The target is a cystatin domain from Pentapetalae.

Target sequence: MLCDGICGIPGGWQPITNLKDPHVVEIAEFAVTQHNKVAKENLKFESVIKGETQVVAGMNYKLVLAAKDGEAENNYEAVVWEKAWLGYRNLTSFKIVHS

Starting binder sequence: DEEERLLVELFRMIFERELIRRLLRERGLPEYRVEVRKDGGNAIVTLRLDDGNEVIRRAPFKAFRKSPELREKAPLAVPVDIIEEAAAKKAASQ

Co-folded model of the target and the binder:
Amino acid sequence: MLCDGICGIPGGWQPITNLKDPHVVEIAEFAVTQHNKVAKENLKFESVIKGETQVVAGMNYKLVLAAKDGEAENNYEAVVWEKAWLGYRNLTSFKIVHS
Amino acid sequence: DEEERLLVELFRMIFERELIRRLLRERGLPEYRVEVRKDGGNAIVTLRLDDGNEVIRRAPFKAFRKSPELREKAPLAVPVDIIEEAAAKKAASQ
Repeated sequence: MLCDGICGIPGGWQPITNLKDPHVVEIAEFAVTQHNKVAKENLKFESVIKGETQVVAGMNYKLVLAAKDGEAENNYEAVVWEKAWLGYRNLTSFKIVHS
Repeated sequence: DEEERLLVELFRMIFERELIRRLLRERGLPEYRVEVRKDGGNAIVTLRLDDGNEVIRRAPFKAFRKSPELREKAPLAVPVDIIEEAAAKKAASQ
């Protein structure tokens, strides 16, 4: 329960105000790259459409991003768990979503 | 520099906030000491428990300088990370 300028208990989701934040874009690129390695695909990251962060033991990023699969552009939801101060980053979910 | 000094002071102060003190109590860690110091390019956050155990985190200042998202939220996320690790260590030793 961490409301008072830092609104969010562990588990509270807060919207990302600047989707072009360099770190947000980096997380989105990591998600696509990691997904490609695991799923043996060749998606090409395009942009972040929207996203939220969640303070946990670290930071969760839930991003809706656009990426090309060949000629088709699709939207995907990715969740990445990161502890930037430890250099730790893990893709915990990646799925296609309908716009 | 000034931004680094302010971050170190922020880490010190955040452990005095009631929300963080409550989290510590909920995790079975009501007695603790916090030290935060600057060491080169890092803030070093140390949580010492009454059983002599400690948990340390190094938070590189560079990680926060180019990312407003991280700068805004990491001051809370680092203490939460430390507290959860300390609680896990206590549970494992019991």

However plausible they seem, the structures and binding effects described here are computed predictions, not measurements.

Q: How does Arg17His/Arg57Val/Glu69Arg/Ala77Trp compare with the starting binder?

A: It ranks far worse, so the starting design remains the running best. Originally, binder Arg17 hydrogen-bonds to the backbone of target Asp4, binder Arg57 touches target Leu86, binder Glu69 lies against target Ile16, Asp21 and Val24, and binder Ala77 meets target Met59 and Trp85. The variant cannot be placed reliably on the target, and no single change can be blamed.

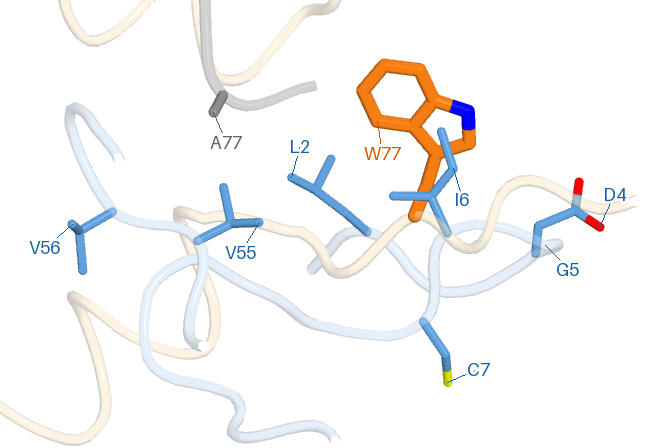
Ala77Trp, overlaid on the earlier pose near target Ile6, Val55 and Val56, with the old side chain gray, the new one orange and target residues blue. Each close-up shows one of several predicted models, with close polar atoms joined by dashes; the text counts only contacts that most of the models share.

Q: What does Leu19Ile/Ile20Trp/Arg58Met/Asp81Val do?

A: It is predicted to weaken binding greatly. Binder Asp81 normally forms a salt bridge with target Lys83 and a hydrogen bond with target Trp85, and a valine side chain can make neither. That is a plausible cost, but with three other changes and no dependable model of the complex, it remains an inference.

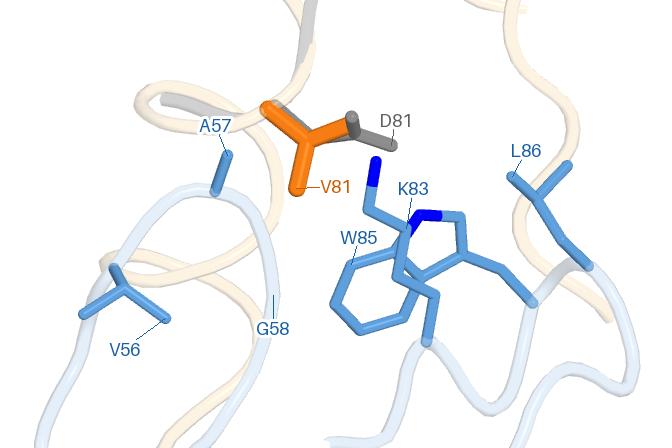
Asp81Val, overlaid on the earlier pose beside target Ala57, Lys83 and Trp85.

Q: How does Arg57Met/Glu69Met fare?

A: This variant is expected to be a much weaker binder, and its placement is uncertain. Replacing binder Arg57 removes a positive charge near target Lys83, which could ease repulsion. Any such benefit appears outweighed, perhaps by disturbing the fit of binder Glu69, whose contacts include a backbone hydrogen bond with target Asp21.

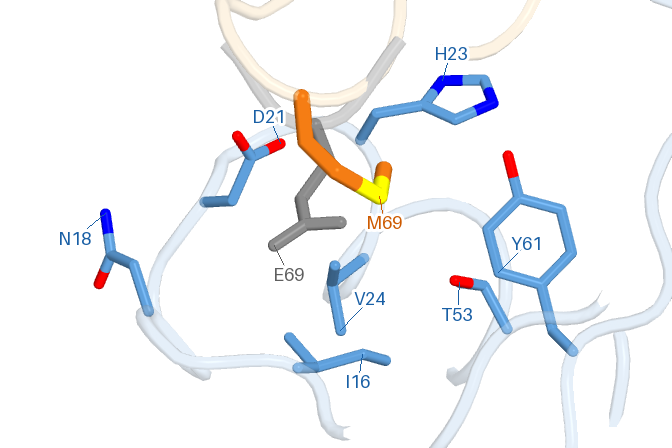
Glu69Met with target Ile16, Asp21 and Val24.

Q: What follows from Ile14Met/Leu19Tyr/Pro60Ile/Val78Trp?

A: The set is predicted to be very damaging. In the running best, binder Ile14 touches target Ile6, binder Leu19 touches target Met1, and binder Pro60 and Val78 both rest against target Trp85. The replacements are largely hydrophobic too, so their size or shape may be the problem, though no reliable bound structure is available to check.

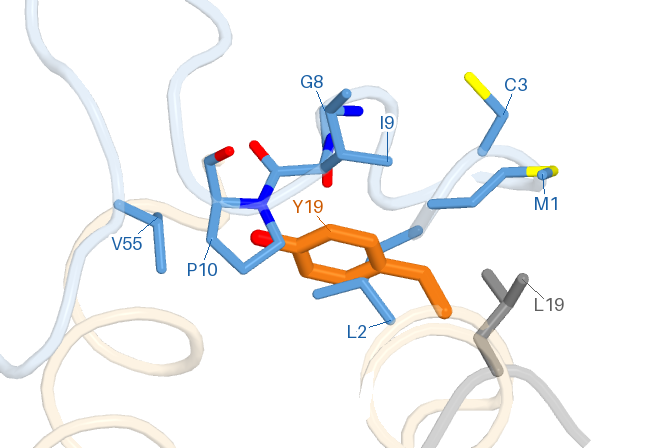
Leu19Tyr, overlaid on the earlier pose near target Met1, Ile9 and Pro10.

Q: What is the effect of Ser67Lys alone?

A: It ranks far worse, with no well-defined binding arrangement. Ser67 sits in a binder loop and hydrogen-bonds to target Asp21. Lysine might seem a natural partner for aspartate, but the result suggests that the geometry of a short hydrogen-bonding side chain matters more here than opposite charge.

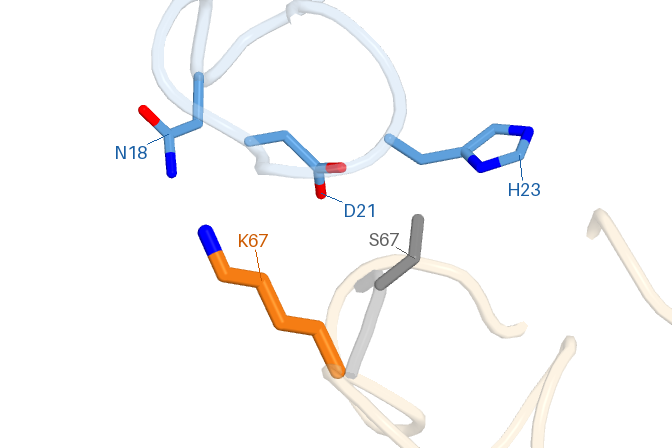
Ser67Lys, overlaid on the earlier pose beside target Asn18, Asp21 and His23.

Q: How does Leu19Phe/Ser67Leu/Glu69Phe/Lys73Trp compare?

A: A weaker binder is expected. Leucine removes the hydroxyl of binder Ser67, while tryptophan replaces Lys73, which reaches from the binder's third helix to hydrogen-bond with target Thr53. Trading polar contacts for hydrophobic bulk may explain the decline, but the new contacts are too uncertain to interpret.

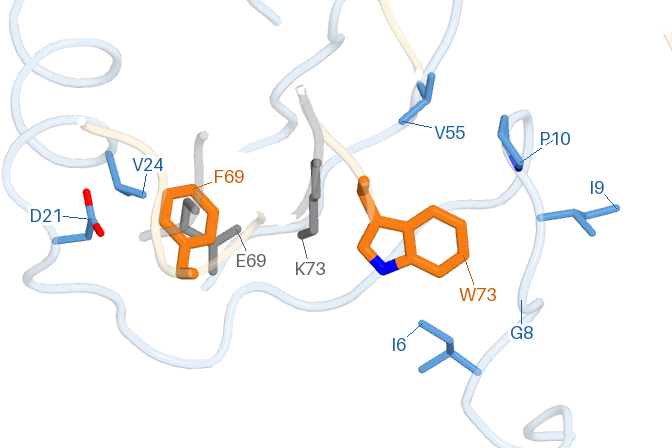
Lys73Trp and Glu69Phe with target Ile6, Pro10, Asp21, Val24 and Val55.

Q: What does Ala77Trp do by itself?

A: It is predicted to be harmful, and the starting design is still the running best. Ala77, in the binder's third helix, fits against target Met59 and Trp85 with just a methyl group. Tryptophan probably needs more room than this spot offers, although the modelled complex is not reliable enough to show a clash.

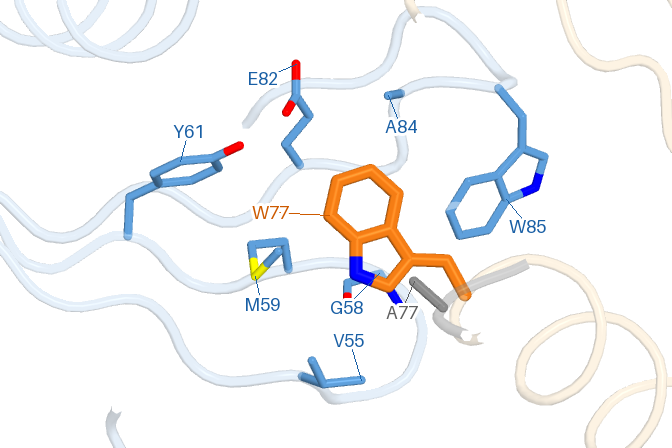
Ala77Trp with target Gly58, Met59 and Trp85.

Q: What happens with Ile56Thr/Lys66Leu?

A: The pair is predicted to strengthen binding greatly, and both changes enter the running best. Binder position 56, in the third strand, has no lasting target contact before or after. In the binder loop, Lys66 only grazes target Pro22, whereas Leu66 settles against target His23, whose ring can suit a nonpolar partner.

The binder also shifts. Its Leu19 and Ala63 gain contacts with target Ile9 and Ala84, respectively, and its Arg57 is no longer close to the like charge of target Lys83. Binder Glu69 exchanges its hydrogen bond with target Asp21 for one with target Thr17, while binder Leu70 leaves target Ala84. Leu66 is the more obvious contributor, but neither change is tested alone.

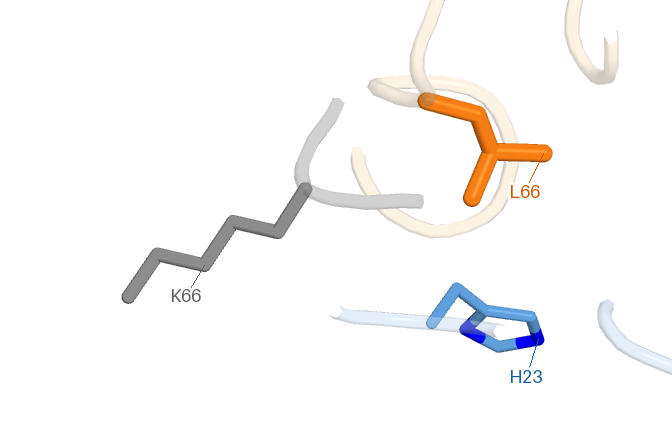
Lys66Leu beside target His23, with the old binder overlaid on the new pose.

Q: How does Ser67Pro affect this running best?

A: It ranks far worse. Binder Pro67 still touches target Asp21, but the hydrogen bond is gone, and proline also restricts the loop's backbone. Together with the lysine result, this suggests that the site needs a small hydrogen-bond donor.

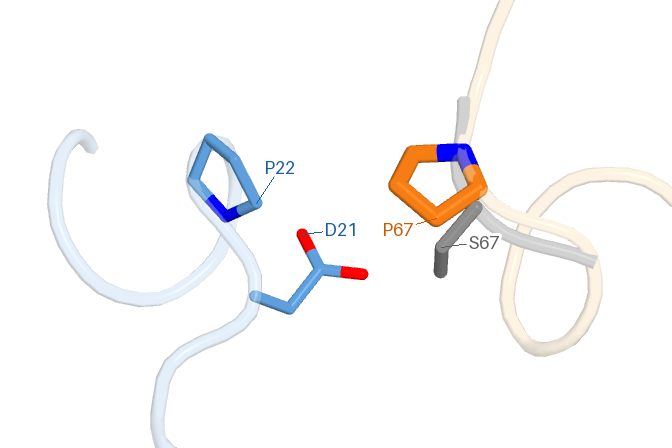
Ser67Pro with target Asp21 and Pro22.

Q: What is the effect of Arg58Ile?

A: It is predicted to be harmless, ranking about the same, and is not carried forward. Either residue at this position in the binder's third strand only brushes target Trp85, so there seems to be little interaction to gain or lose.

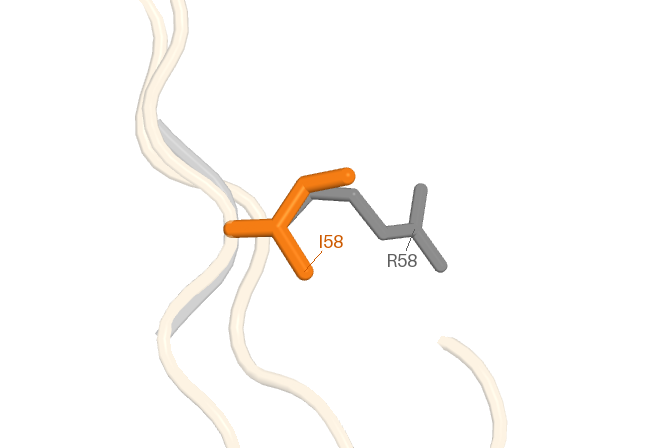
Arg58Ile, with no target residue near enough to be drawn.

Q: How does Ala63Tyr/Arg71Phe/Glu72Met/Asp81Tyr fare?

A: It is expected to be a far weaker binder, with no trustworthy placement. Binder Arg71 and Glu72 have no persistent target contacts to lose. However, the tyrosines replace the small binder Ala63 against target Ala84 and the charged binder Asp81 opposite target Lys83. Crowding and a lost salt bridge are both possible causes.

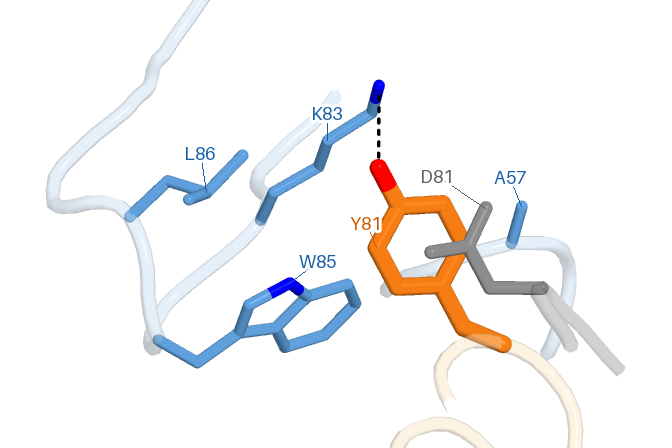
Asp81Tyr with target Ala57, Lys83 and Trp85.

Q: What comes of Glu18Arg/Arg48Ile/Arg57Met/Leu66Lys?

A: The combination is predicted to be very harmful. Binder positions 18 and 48 stay off the interface, binder Met57 gains packing with target Trp85, and binder Lys66 trades the leucine's contact with target His23 for a salt bridge to target Glu26. The binder shifts, gaining contacts with target Met59 and Ala84 but losing the hydrogen bonds from its Glu69 to target Thr17. The result fits a role for Leu66 without isolating it, and shows that a new salt bridge need not mean a better design.

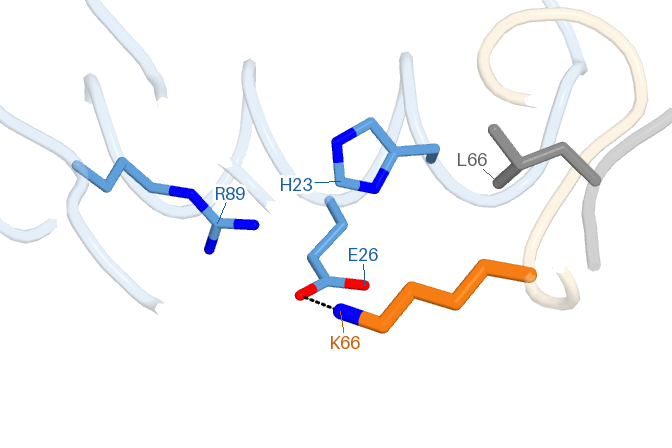
Leu66Lys with target His23, Glu26 and Arg89, the old binder overlaid on the new pose.

Q: What does Leu7Val/Arg57Pro/Lys73Met/Val80Thr do?

A: It ranks far worse, and how it would sit on the target is unclear. Methionine cannot reproduce the hydrogen bond from binder Lys73 to target Thr53, and threonine adds polarity where binder Val80 meets target Val56 and Ala57. Proline could also disrupt the binder's third strand. Any of these might contribute.

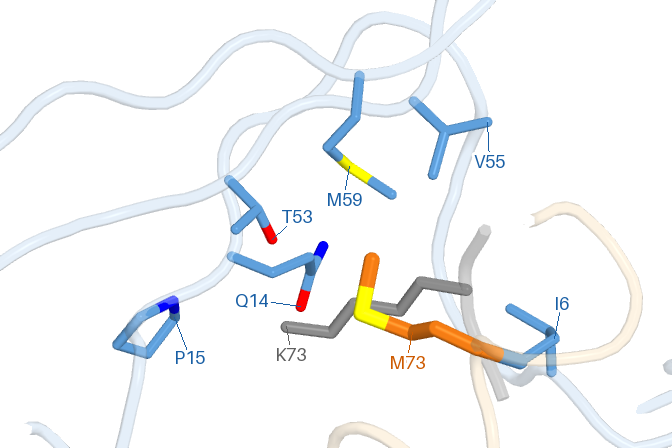
Lys73Met with target Gln14, Pro15 and Thr53.

Q: How does Pro60Val/Arg71Tyr compare?

A: These changes are predicted to weaken binding sharply, leaving no credible bound arrangement. Binder Pro60 lies against target Trp85, while binder Arg71 has no stable target partner. Proline rings often pack well on aromatic rings, making position 60 the likelier source of trouble, but the tyrosine cannot be excluded.

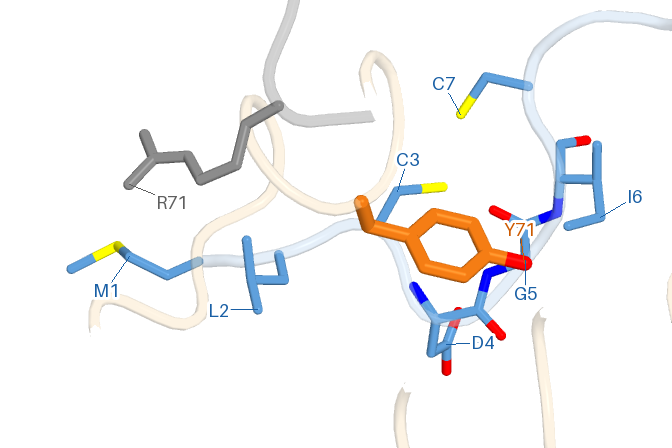
Arg71Tyr, overlaid on the earlier pose near target Met1 through Cys7.

Q: What is the outcome of Ala63Thr/Glu69Trp?

A: It is predicted to be highly damaging. Binder Thr63 keeps the contact with target Ala84, and binder Trp69 spreads across target Ile16, Asp21, Val24, Thr53 and Tyr61. Yet the glutamate's hydrogen bonds to target Thr17 and Asn18 disappear, and the binder shifts, taking its Leu66 off target His23. Broader packing apparently fails to repay those losses.

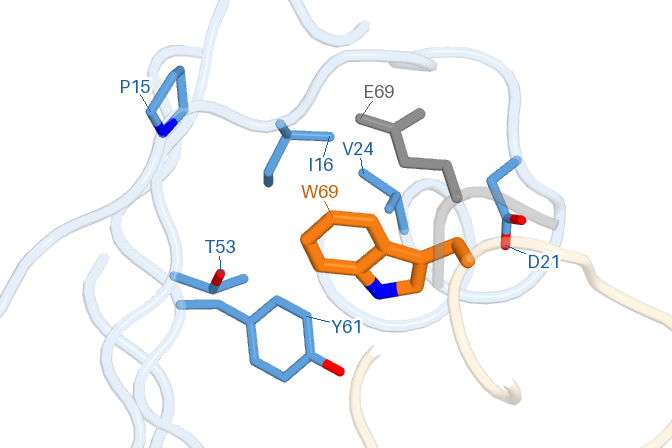
Glu69Trp with target Ile16, Val24 and Tyr61, the old binder overlaid on the new pose.

Q: What happens with Glu72Phe?

A: It is predicted to be tolerated, with essentially no change in rank, and is not kept. Neither residue at this position in the binder's third helix holds a contact with the target. Binder Lys73 loses its packing against target Gln14 at no evident cost.

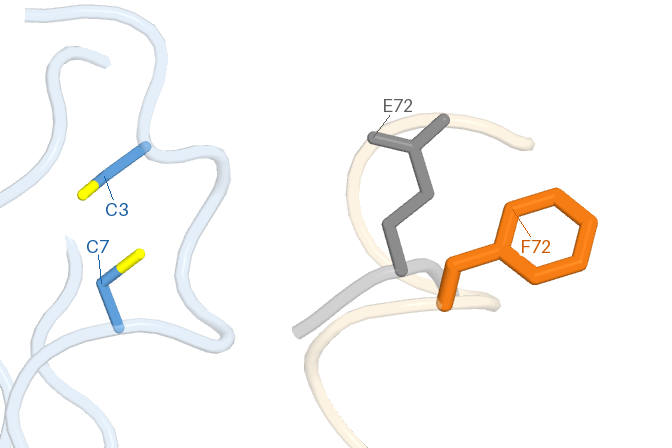
Glu72Phe with target Cys3 and Cys7.

Q: What is the effect of Leu7Met?

A: The variant ranks about level with the running best, which stays as it is. Position 7, in the binder's first helix, makes no sustained target contact with either side chain, consistent with a neutral exchange of similar hydrophobic residues.

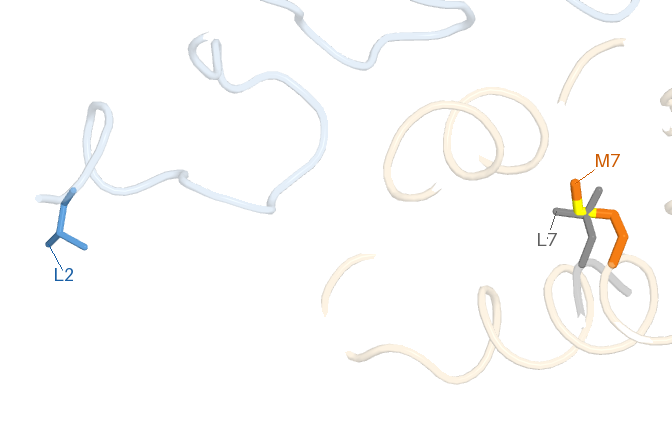
Leu7Met with target Leu2.

Q: How does Glu72Arg fare?

A: It is predicted to be helpful and joins the running best. Unlike the glutamate, binder Arg72 lies against target Cys7, and their backbones form a hydrogen bond. Binder Leu10 and Pro75 also gain contacts with target Ile6, though binder Leu19 loses target Pro10. Since phenylalanine brings no gain here, removing the negative charge seems insufficient. Arginine's long, flexible side chain may help this target loop settle against the binder.

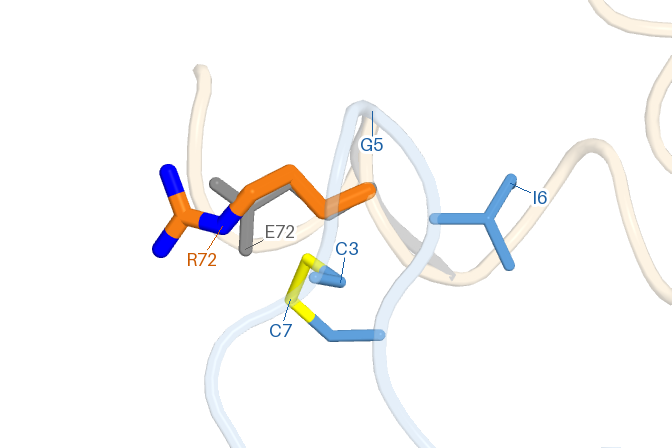
Glu72Arg with target Cys3, Ile6 and Cys7.

Q: What follows from Leu6Ala/Val8Ile/Leu19Ser/Leu76Met?

A: The set is predicted to be advantageous, and all four changes are kept. Binder positions 6 and 8 remain off the interface, and binder Ser19 preserves the contact with target Ile9. Binder Met76 retains the leucine's contacts with target Ile6, Pro10 and Val55 and adds target Ile9, perhaps because its flexible chain adapts to this hydrophobic patch. Binder Arg17 gains a hydrogen bond to the backbone of target Gly8, and binder Ile20 reaches target Pro10. The credit cannot be assigned to any one change.

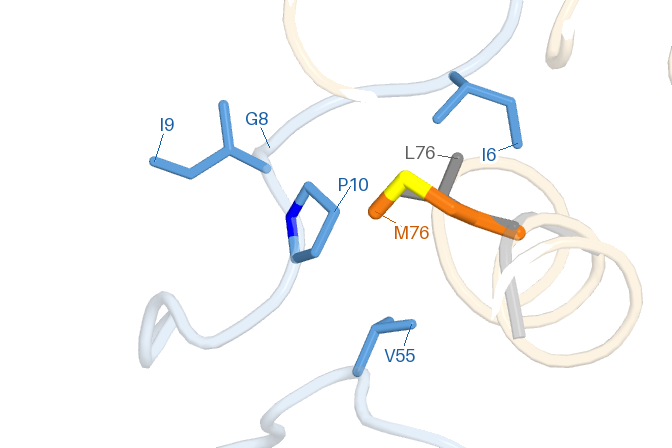
Leu76Met with target Ile6, Ile9, Pro10 and Val55.

The overall best design carries Leu6Ala/Val8Ile/Leu19Ser/Ile56Thr/Lys66Leu/Glu72Arg/Leu76Met. It ranks far better than the start, and its interface is predicted with confidence.

Final binder sequence: DEEERALIELFRMIFERESIRRLLRERGLPEYRVEVRKDGGNAIVTLRLDDGNEVTRRAPFKAFRLSPELRRKAPMAVPVDIIEEAAAKKAASQ

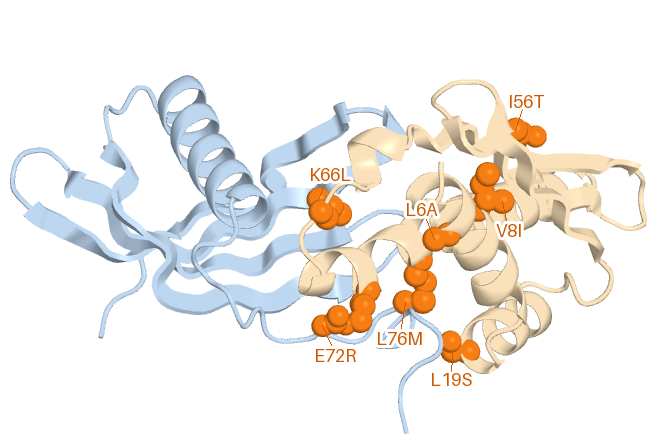
The whole final complex, with the target pale blue, the binder pale orange and side chains that differ from the start as orange spheres.

The predictions favor a binder whose third helix and preceding loop carry much of the interface. Nonpolar binder residues Leu10, Ile14, Ile20, Pro75, Met76 and Val80 cover target Ile6, Ile9, Pro10, Val55 and Val56, while binder Arg17 and Arg72 engage the backbone of the target's N-terminal loop. Compact binder residues Pro60, Ala77 and Val78 surround target Trp85, and binder Leu66 rests on target His23.

They also favor keeping specific polar partners: binder Ser67 for target Asp21, binder Glu69 for target Thr17 and Asn18, binder Lys73 for target Thr53, and binder Asp81 for target Lys83. Of these, only Ser67 is tested by single changes. The clearest things to avoid in the binder are lysine or proline at position 67 and tryptophan at position 77. Combined changes also argue against replacing Pro60 or trading the polar partners for hydrophobic side chains, even when the replacement touches more of the target.